User: What is the target?

Model: It is toluene 4-monooxygenase protein C from Actinomycetospora, possibly just one domain of it.

User: The binder is a nanobody, numbered sequentially rather than by an antibody scheme.

Target: MPESTYTPVASLETVRERATTAVTVSGRRVLLVHVDGEVHAYDNRCPHRAWPLERGTLADGVLTCANHRYTFDAATGRGIDAGGCDLVAYPCRVDDEGTVAVAVPRGRALDLDRGRGPTLGT

Starting binder: QLQLVESGGGLVQPGGSLRLSCEASGFTISSSSMYWYRQAPGKQRELVAFISTGGSAKYADSVKGRFTISRDNAKNTVYLQMNSLRPEDTAIYYCVTVSKEGGSKDDYWGKGTPVTVSS

The predicted pose of the binder on its target:
Amino acid sequence: MPESTYTPVASLETVRERATTAVTVSGRRVLLVHVDGEVHAYDNRCPHRAWPLERGTLADGVLTCANHRYTFDAATGRGIDAGGCDLVAYPCRVDDEGTVAVAVPRGRALDLDRGRGPTLGT
Amino acid sequence: QLQLVESGGGLVQPGGSLRLSCEASGFTISSSSMYWYRQAPGKQRELVAFISTGGSAKYADSVKGRFTISRDNAKNTVYLQMNSLRPEDTAIYYCVTVSKEGGSKDDYWGKGTPVTVSS
């Protein structure tokens, strides 16, 4: 079974100091957020119209997309007022030195444009 | 082992009130997002209320101003206070959380507690 590789992408300090942090990992745009002492990683595309979530706001653990104001639980990716859609989460860890790393699955690298919708079956 | 047990449902007249409880075991609710969903007969499940890890609450438009989600960390319990109940609030109410146990985010659902609002 192939295992995902964790790629170092940011310092914890950087992610903690910003509402949202977007990084590119293997051609995918990944959103990083810090919520209640933990870092979470999501696909940067809002599930409705693929709007970049990095342009949104994070307040009180709720991520709000700048377009159509869909809302998500930033700690889990669960849609709150999001038309039944959830964020796509990636495994994320922080090491003892404060390095944030994200695992982005390999196999199909078909969706490299953060401004487009998903490429599989959509 | 993660478990969620809802209670406090029942039969109530329109305009009445109920308080639902959800007792959690196998994890600590103070560091978890907690959700109430409901499902009416023949309908899809819908989110009713959410409380973030930081304690902020959000509600479906259909229940705003009538329902209040809260938690008691000492009892490891989440509540849904339902006031001014209407027949359209009739549903099975589920307590839900998302856990990262095992390295992925998984949904955990209680068995549900039925609420009937009938004149």
């Amino acid at each position: 079974m192939p295992e995902s590789t964790y790629t170092p992408v940011a310092s914890l300090e950087t992610v903690r100091e910003r509402a949202t942090t977007a990084v590119t990992v293997s051609g995918r745009r990944v959103l990083l957020v810090h919520v209640d002492g933990e870092v979470h990683a999501y696909d940067n595309r809002c599930p409705h119209r693929a709007w970049p979530l990095e342009r949104g706001t994070l307040a009180d653990g709720v991520l709000t997309c700048a377009n159509h104001r869909y809302t998500f639980d930033a700690a889990t990716g669960r849609g709150i007022d999001a038309g039944g859609c959830d964020l796509v989460a990636y495994p994320c860890r922080v090491d003892d030195e404060g390095t944030v790393a994200v695992a982005v699955p390999r196999g199909r690298a078909l969706d490299l444009d953060r401004g487009r919708g998903p490429t599989l079956g959509t | 082992q993660l478990q969620l047990v809802e209670s406090g449902g029942g039969l109530v007249q329109p305009g009445g009130s109920l308080r639902l409880s959800c007792e959690a075991s196998g994890f600590t609710i103070s560091s978890s997002s907690m959700y109430w969903y409901r499902q009416a007969p023949g309908k899809q499940r819908e989110l009713v209320a959410f409380i973030s890890t930081g304690g902020s609450a959000k509600y479906a438009d259909s229940v705003k101003g009538r329902f209040t989600i809260s938690r008691d960390n000492a009892k490891n319990t989440v509540y849904l206070q339902m006031n001014s109940l209407r027949p359209e609030d009739t549903a099975i109410y589920y307590c839900v959380t998302v856990s990262k146990e095992g390295g992925s985010k998984d949904d955990y659902w209680g068995k549900g507690t039925p609420v009937t609002v009938s004149s």

Where does it sit?

Model: On a patch of strands and loops, where the target offers acidic D36, D60 and D73, basic R78, polar H40, Y42 and T76, and hydrophobic V62 and I80. Every structure and binding effect here is a computational prediction, not a measurement.

User: After S33T+S52P+T53Y+S56R, does binding go down?

Model: Yes, predicted binding falls sharply. In the starting binder, CDR1's S33 hydrogen-bonds to target D73, while CDR2's S52, T53 and S56 meet target D60 or D36. This design has no reliable pose. Proline removes a bonding hydroxyl, but any of the four mutations could be responsible.

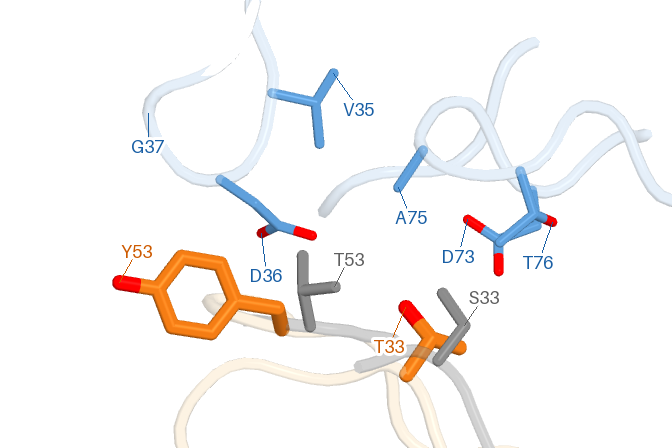
Binder T53Y+S33T near target D36 and D73, with old side chains gray, new ones orange and target residues blue. The close-ups each come from a single predicted structure, whose polar contacts are dashed; the text goes by what most predictions agree on, which may be fewer bonds.

User: Would S56N+V98T+K105R+D107P bind less well than the incumbent, our best so far?

Model: Yes, far less well in the prediction. In the incumbent's CDR3, V98 touches target T76, K105 hydrogen-bonds to target H40 and Y42, and D107 pairs with target R78. Proline cannot keep that salt bridge, though without a dependable pose the cause stays open.

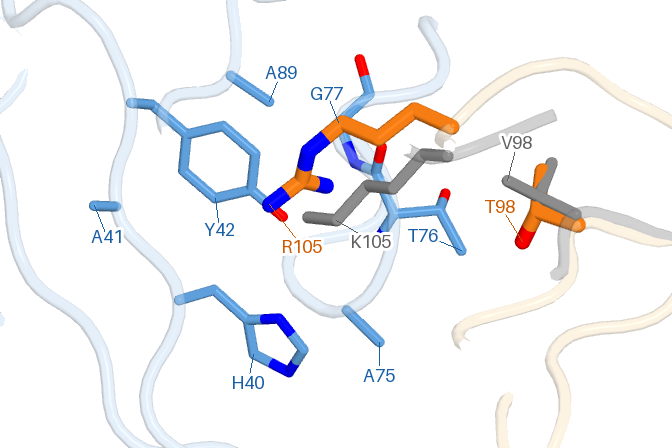
Binder K105R+V98T overlaid on the incumbent's pose, near target H40, Y42 and T76.

User: Suppose S56R+K58V goes in. What happens to binding?

Model: Predicted binding decreases. In CDR2, R56 adds a hydrogen bond to target A59's backbone and reaches target V62, while the shorter V58 keeps target I80 but lets go of that valine. The pose shifts and binder K100 stops resting against target H40, which may outweigh the gains.

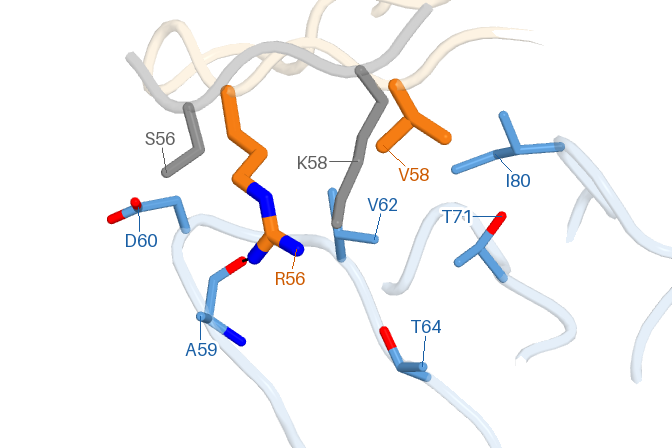
Binder S56R+K58V beside target A59, D60, V62 and I80.

User: Is the binder worse after S33K+T53Y?

Model: Yes, it is predicted to bind much worse, and its placement is uncertain. Small hydroxyl side chains facing target D73 and D36 become bulky ones. Lysine's charge should suit an aspartate, so crowding is a plausible explanation.

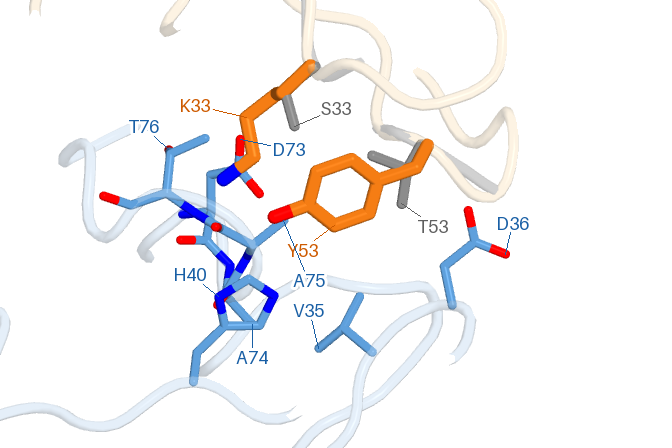
Binder S33K+T53Y overlaid on the incumbent's pose, near target D36 and D73.

User: Does binding drop with Y35K+S52M?

Model: Yes, computed binding drops steeply. CDR1's Y35 hydrogen-bonds to target D73 and T76 and lies against target R78, while binder S52 bonds to target D60's backbone. No trustworthy pose emerges, but lysine and methionine probably cannot replace that ring and those hydroxyls.

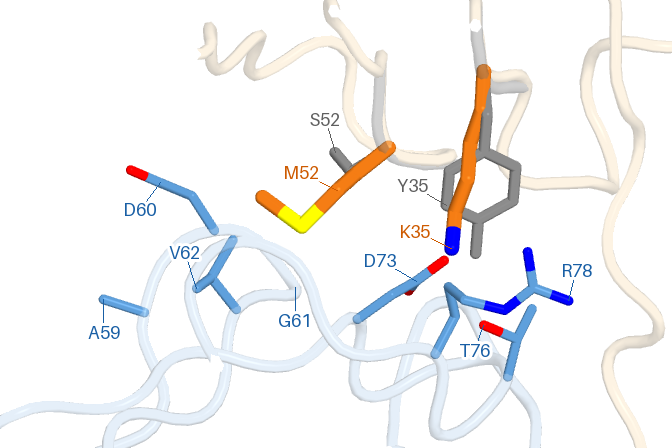
Binder Y35K+S52M overlaid on the incumbent's pose, near target D60, D73, T76 and R78.

User: Would G54L+K105R bind less well than the incumbent?

Model: No, it is predicted to bind better, and becomes the incumbent. CDR2's G54 has no stable contact, whereas leucine lies against target D36 and D60. Binder R105 trades lysine's bonds to target H40 and Y42 for the backbones of target T76 and L87, despite the like charge of target R78 nearby. Binder K100 gains target Y42 and T76 but loses its salt bridge to target E38. Added packing, arginine's multiple hydrogen-bond donors, or both may help.

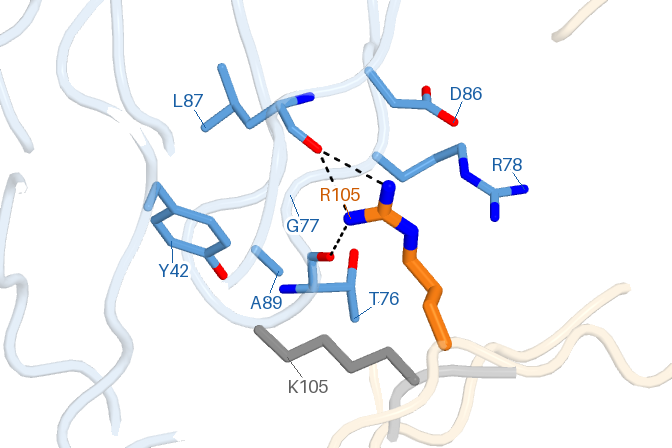
Binder K105R among target T76, R78, D86 and L87.

User: What happens on adding K100L+D107E?

Model: Predicted binding increases, and both CDR3 mutations carry forward. L100 replaces lysine's hydrogen bonds with packing against target H40, Y42, T76 and A89, whose rings and methyl groups plausibly suit leucine. The longer E107 keeps the salt bridge to target R78 and also lies against it. Binder R105 gains a salt bridge to target D86.

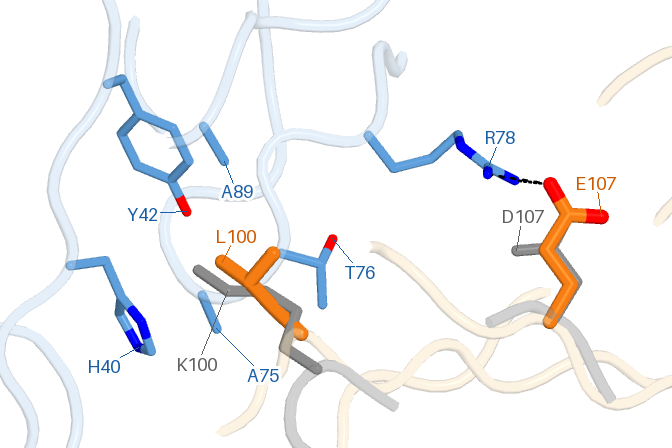
Binder K100L+D107E beside target H40, Y42, T76, R78 and A89.

User: Is the binder worse after Y35R+V98A?

Model: Yes, far worse by prediction, with no credible pose. Arginine removes the tyrosine linking target D73, T76 and R78, and alanine offers less surface to target T76. Either loss could matter.

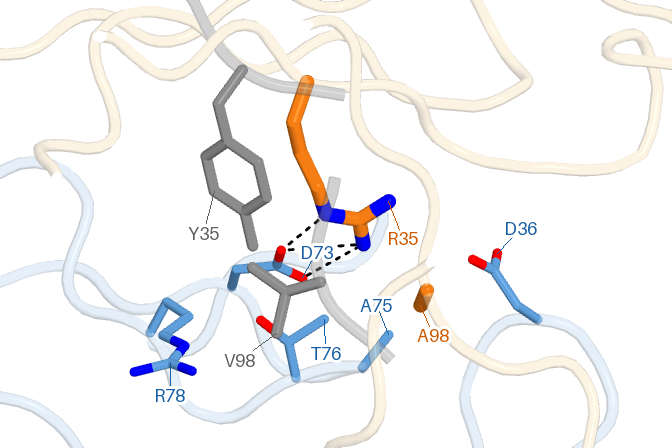
Binder Y35R+V98A near target D73, T76 and R78.

User: After T53S+S56A+G102L+E107D, does binding go down?

Model: No, predicted binding stays about level, so the incumbent remains. Binder S53 swaps packing for a hydrogen bond to target D36, A56 still touches target D60, and D107 keeps the salt bridge to target R78. CDR3's L102 only grazes the target. These look like modest exchanges.

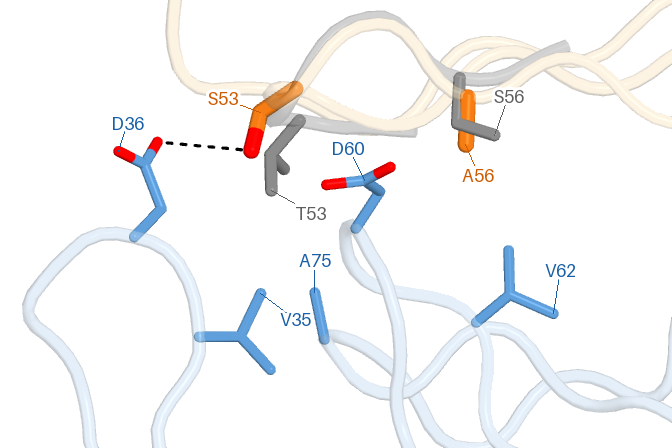
Binder T53S+S56A beside target D36 and D60.

User: Would L54S+S56R+R105K+E107D bind less well?

Model: Yes, it is expected to bind far less well. Binder S54 bonds to target D60's backbone and R56 pairs with that aspartate's charge, but leucine's packing disappears. Binder K105 keeps target L87 while losing target T76 and D86, and binder D107 retains only its salt bridge. The new polar contacts apparently cannot cover those losses.

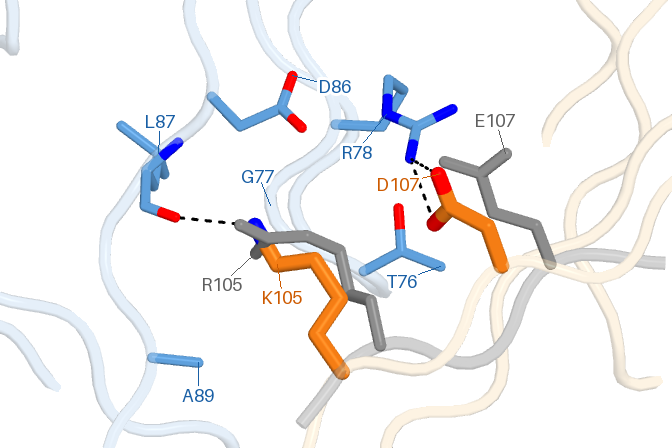
Binder R105K+E107D near target T76, R78, D86 and L87.

User: What does L54H+V98S do to binding?

Model: Modelled binding decreases greatly. Binder H54 hydrogen-bonds to target D36 and still touches target D60, but loses target V35. Binder S98 touches target T76 and R78. The contacts hardly explain so large a drop; burying polar groups in place of hydrophobic ones may be costly.

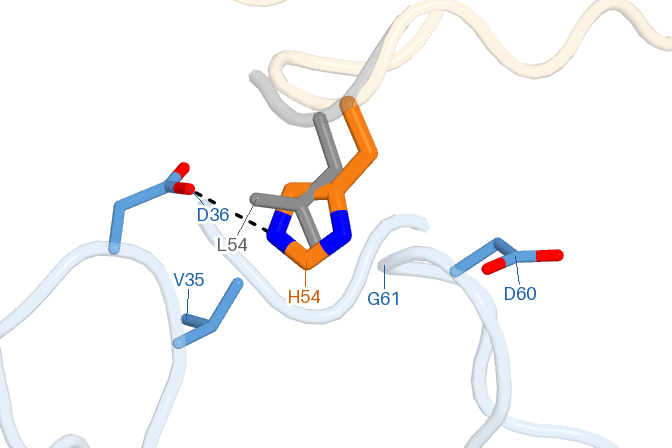
Binder L54H beside target V35, D36 and D60.

User: Is the binder worse after V98I+G103D?

Model: Yes, much worse in the prediction, and no pose is reliable. Isoleucine adds bulk by target T76. CDR3's G103 skims target A89, Y90 and P91, where aspartate adds charge and reduces backbone freedom. This design cannot separate the two effects.

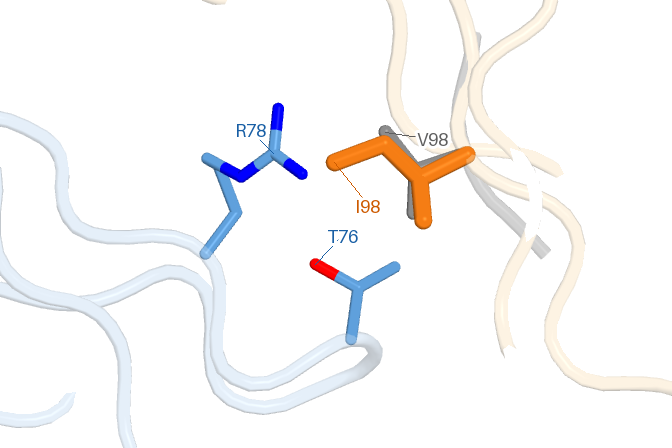
Binder V98I overlaid on the incumbent's pose, near target T76 and R78.

User: Does binding fall with S31Y+F50L+L54K+R105A?

Model: Yes, predicted binding falls a long way. CDR1's peripheral S31 grows bulky, CDR2's F50 loses the ring lying on target D73 and I80, and L54 turns charged. Alanine cannot reproduce binder R105's bonds to target T76, D86 and L87. With the pose unresolved, no single cause stands out.

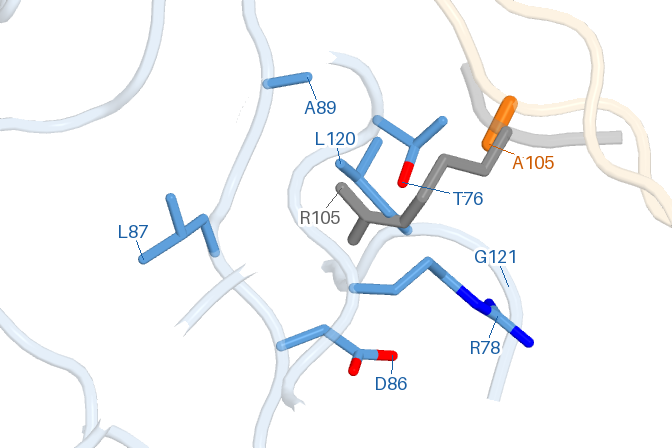
Binder R105A near target T76, D86 and L87.

User: Would S31F+S33G+S52D+L100F bind less well?

Model: Yes, far less well as computed, without a convincing pose. Glycine removes the hydroxyl facing target D73, aspartate brings a like charge toward target D60, and phenylalanine may crowd the space by target H40 and Y42. All are possible causes.

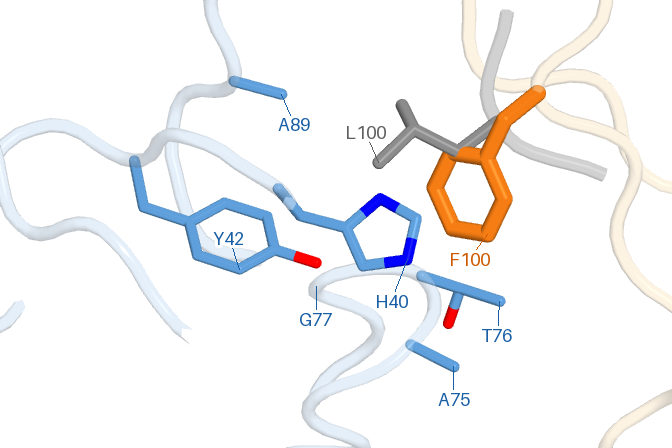
Binder L100F overlaid on the incumbent's pose, near target H40, Y42, T76 and A89.

User: Suppose S33H+S52K+G103K+R105K is introduced. What happens?

Model: Predicted binding decreases sharply. Binder H33 keeps the bond to target D73, K52 adds a salt bridge to target D60, and K103 reaches target P91. However, the pose shifts, binder K105 loses target D86 and L87, and binder T53 and L54 come off target D36. The new contacts seem to come at the expense of the existing fit.

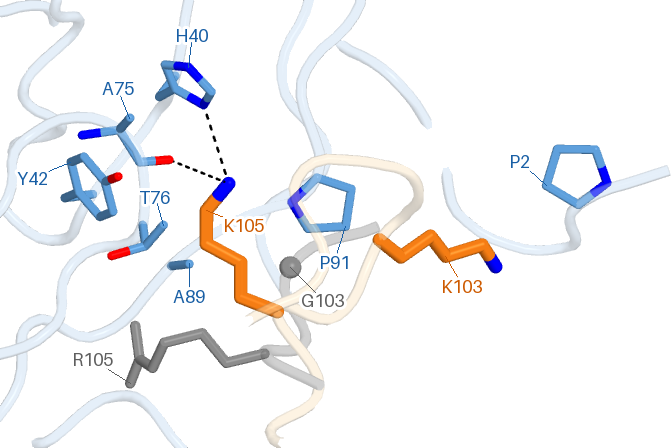
Binder R105K+G103K near target H40, Y42, A89 and P91.

User: Is the binder worse after S33D+L100R?

Model: Yes, it is predicted to be far worse. It adopts a different pose, with D33 at target A10 and S11, and R100 pairing with target E13 and E17. Repulsion from target D73 and the loss of leucine's packing may disfavor the original site.

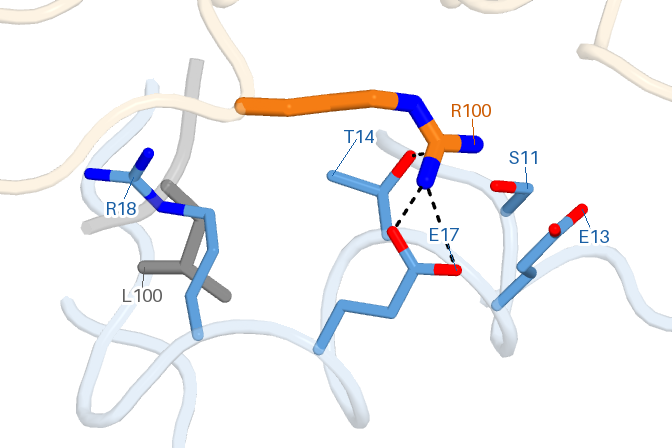
Binder L100R near target E13 and E17, with the incumbent overlaid on the new pose.

User: After T53S+S56A+V98I+S104V, does binding go down?

Model: No, predicted binding goes up, and this design becomes the incumbent. Binder I98 reaches target R78 as well as T76, S53 hydrogen-bonds to target D36, and A56 stays against target D60. CDR3's position 104 has no lasting contact before or after. Since T53S+S56A also appears in the level design, isoleucine's extra packing is a plausible contributor, though it is not isolated. That also casts suspicion on G103D in the earlier V98I pairing.

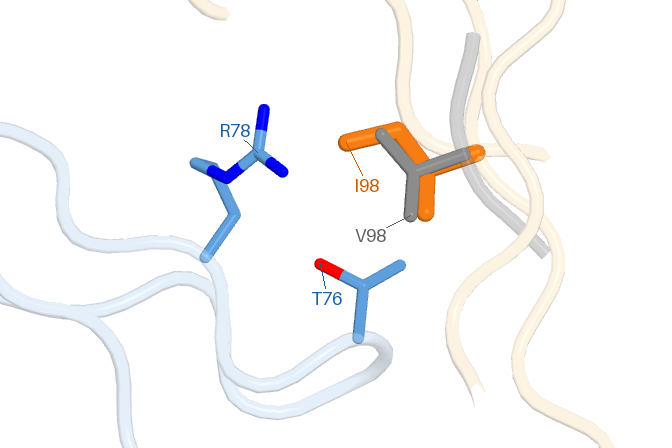
Binder V98I beside target T76 and R78.

User: Would S30D+F50L bind less well than this incumbent?

Model: Yes, less well by prediction. Binder L50 keeps target I80 but loses the ring's contact with target D73. CDR1's S30 only brushes target D36, and D30 makes no steady contact. Reduced packing or repulsion between the acids could explain it.

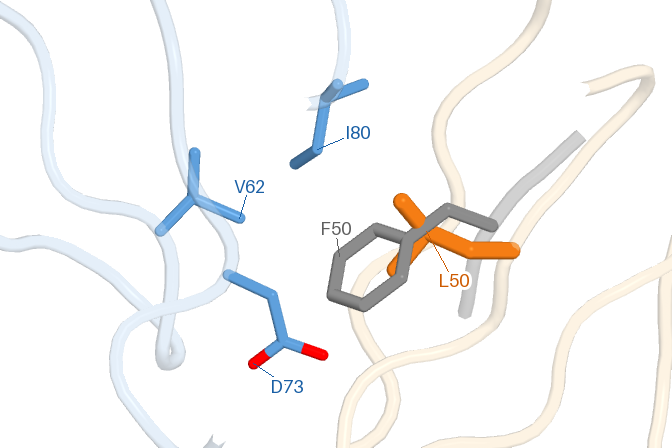
Binder F50L near target V62, D73 and I80.

User: Which design is best overall?

Model: The one carrying T53S+G54L+S56A+V98I+K100L+S104V+K105R+D107E. It is predicted to bind far better than the start, with a confidently modelled interface.

Final binder: QLQLVESGGGLVQPGGSLRLSCEASGFTISSSSMYWYRQAPGKQRELVAFISSLGAAKYADSVKGRFTISRDNAKNTVYLQMNSLRPEDTAIYYCVTISLEGGVRDEYWGKGTPVTVSS

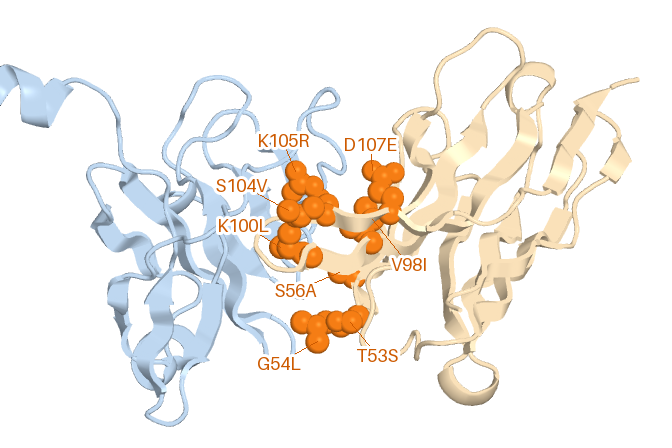
The whole final complex, with the target pale blue, the binder pale orange and side chains that differ from the start as orange spheres.

User: What does this target want from a binder?

Model: The predictions favor keeping a core of small hydroxyls and aromatic rings. Binder S33 and Y35 bond to target D73, S52 to target D60's backbone, and framework Y37 to target R78, while binder L47, F50 and K58 cover target I80.

Around that core, they favor aliphatic side chains: binder L54 against target D36 and D60, I98 against target T76 and R78, and L100 against target H40, Y42 and A89. Charge appears useful in particular places, with binder R105 reaching target D86 and nearby backbone, and an acid at binder 107 pairing with target R78.

They favor small residues at binder 53 and 56, and disfavor designs that put bulk or charge at binder 33, 52 or 103, remove the rings at 35 or 50, or make 54 or 98 polar. Those warnings all come from combined mutations, but they suggest that adding positive charge near this target's acids is no substitute for a close fit.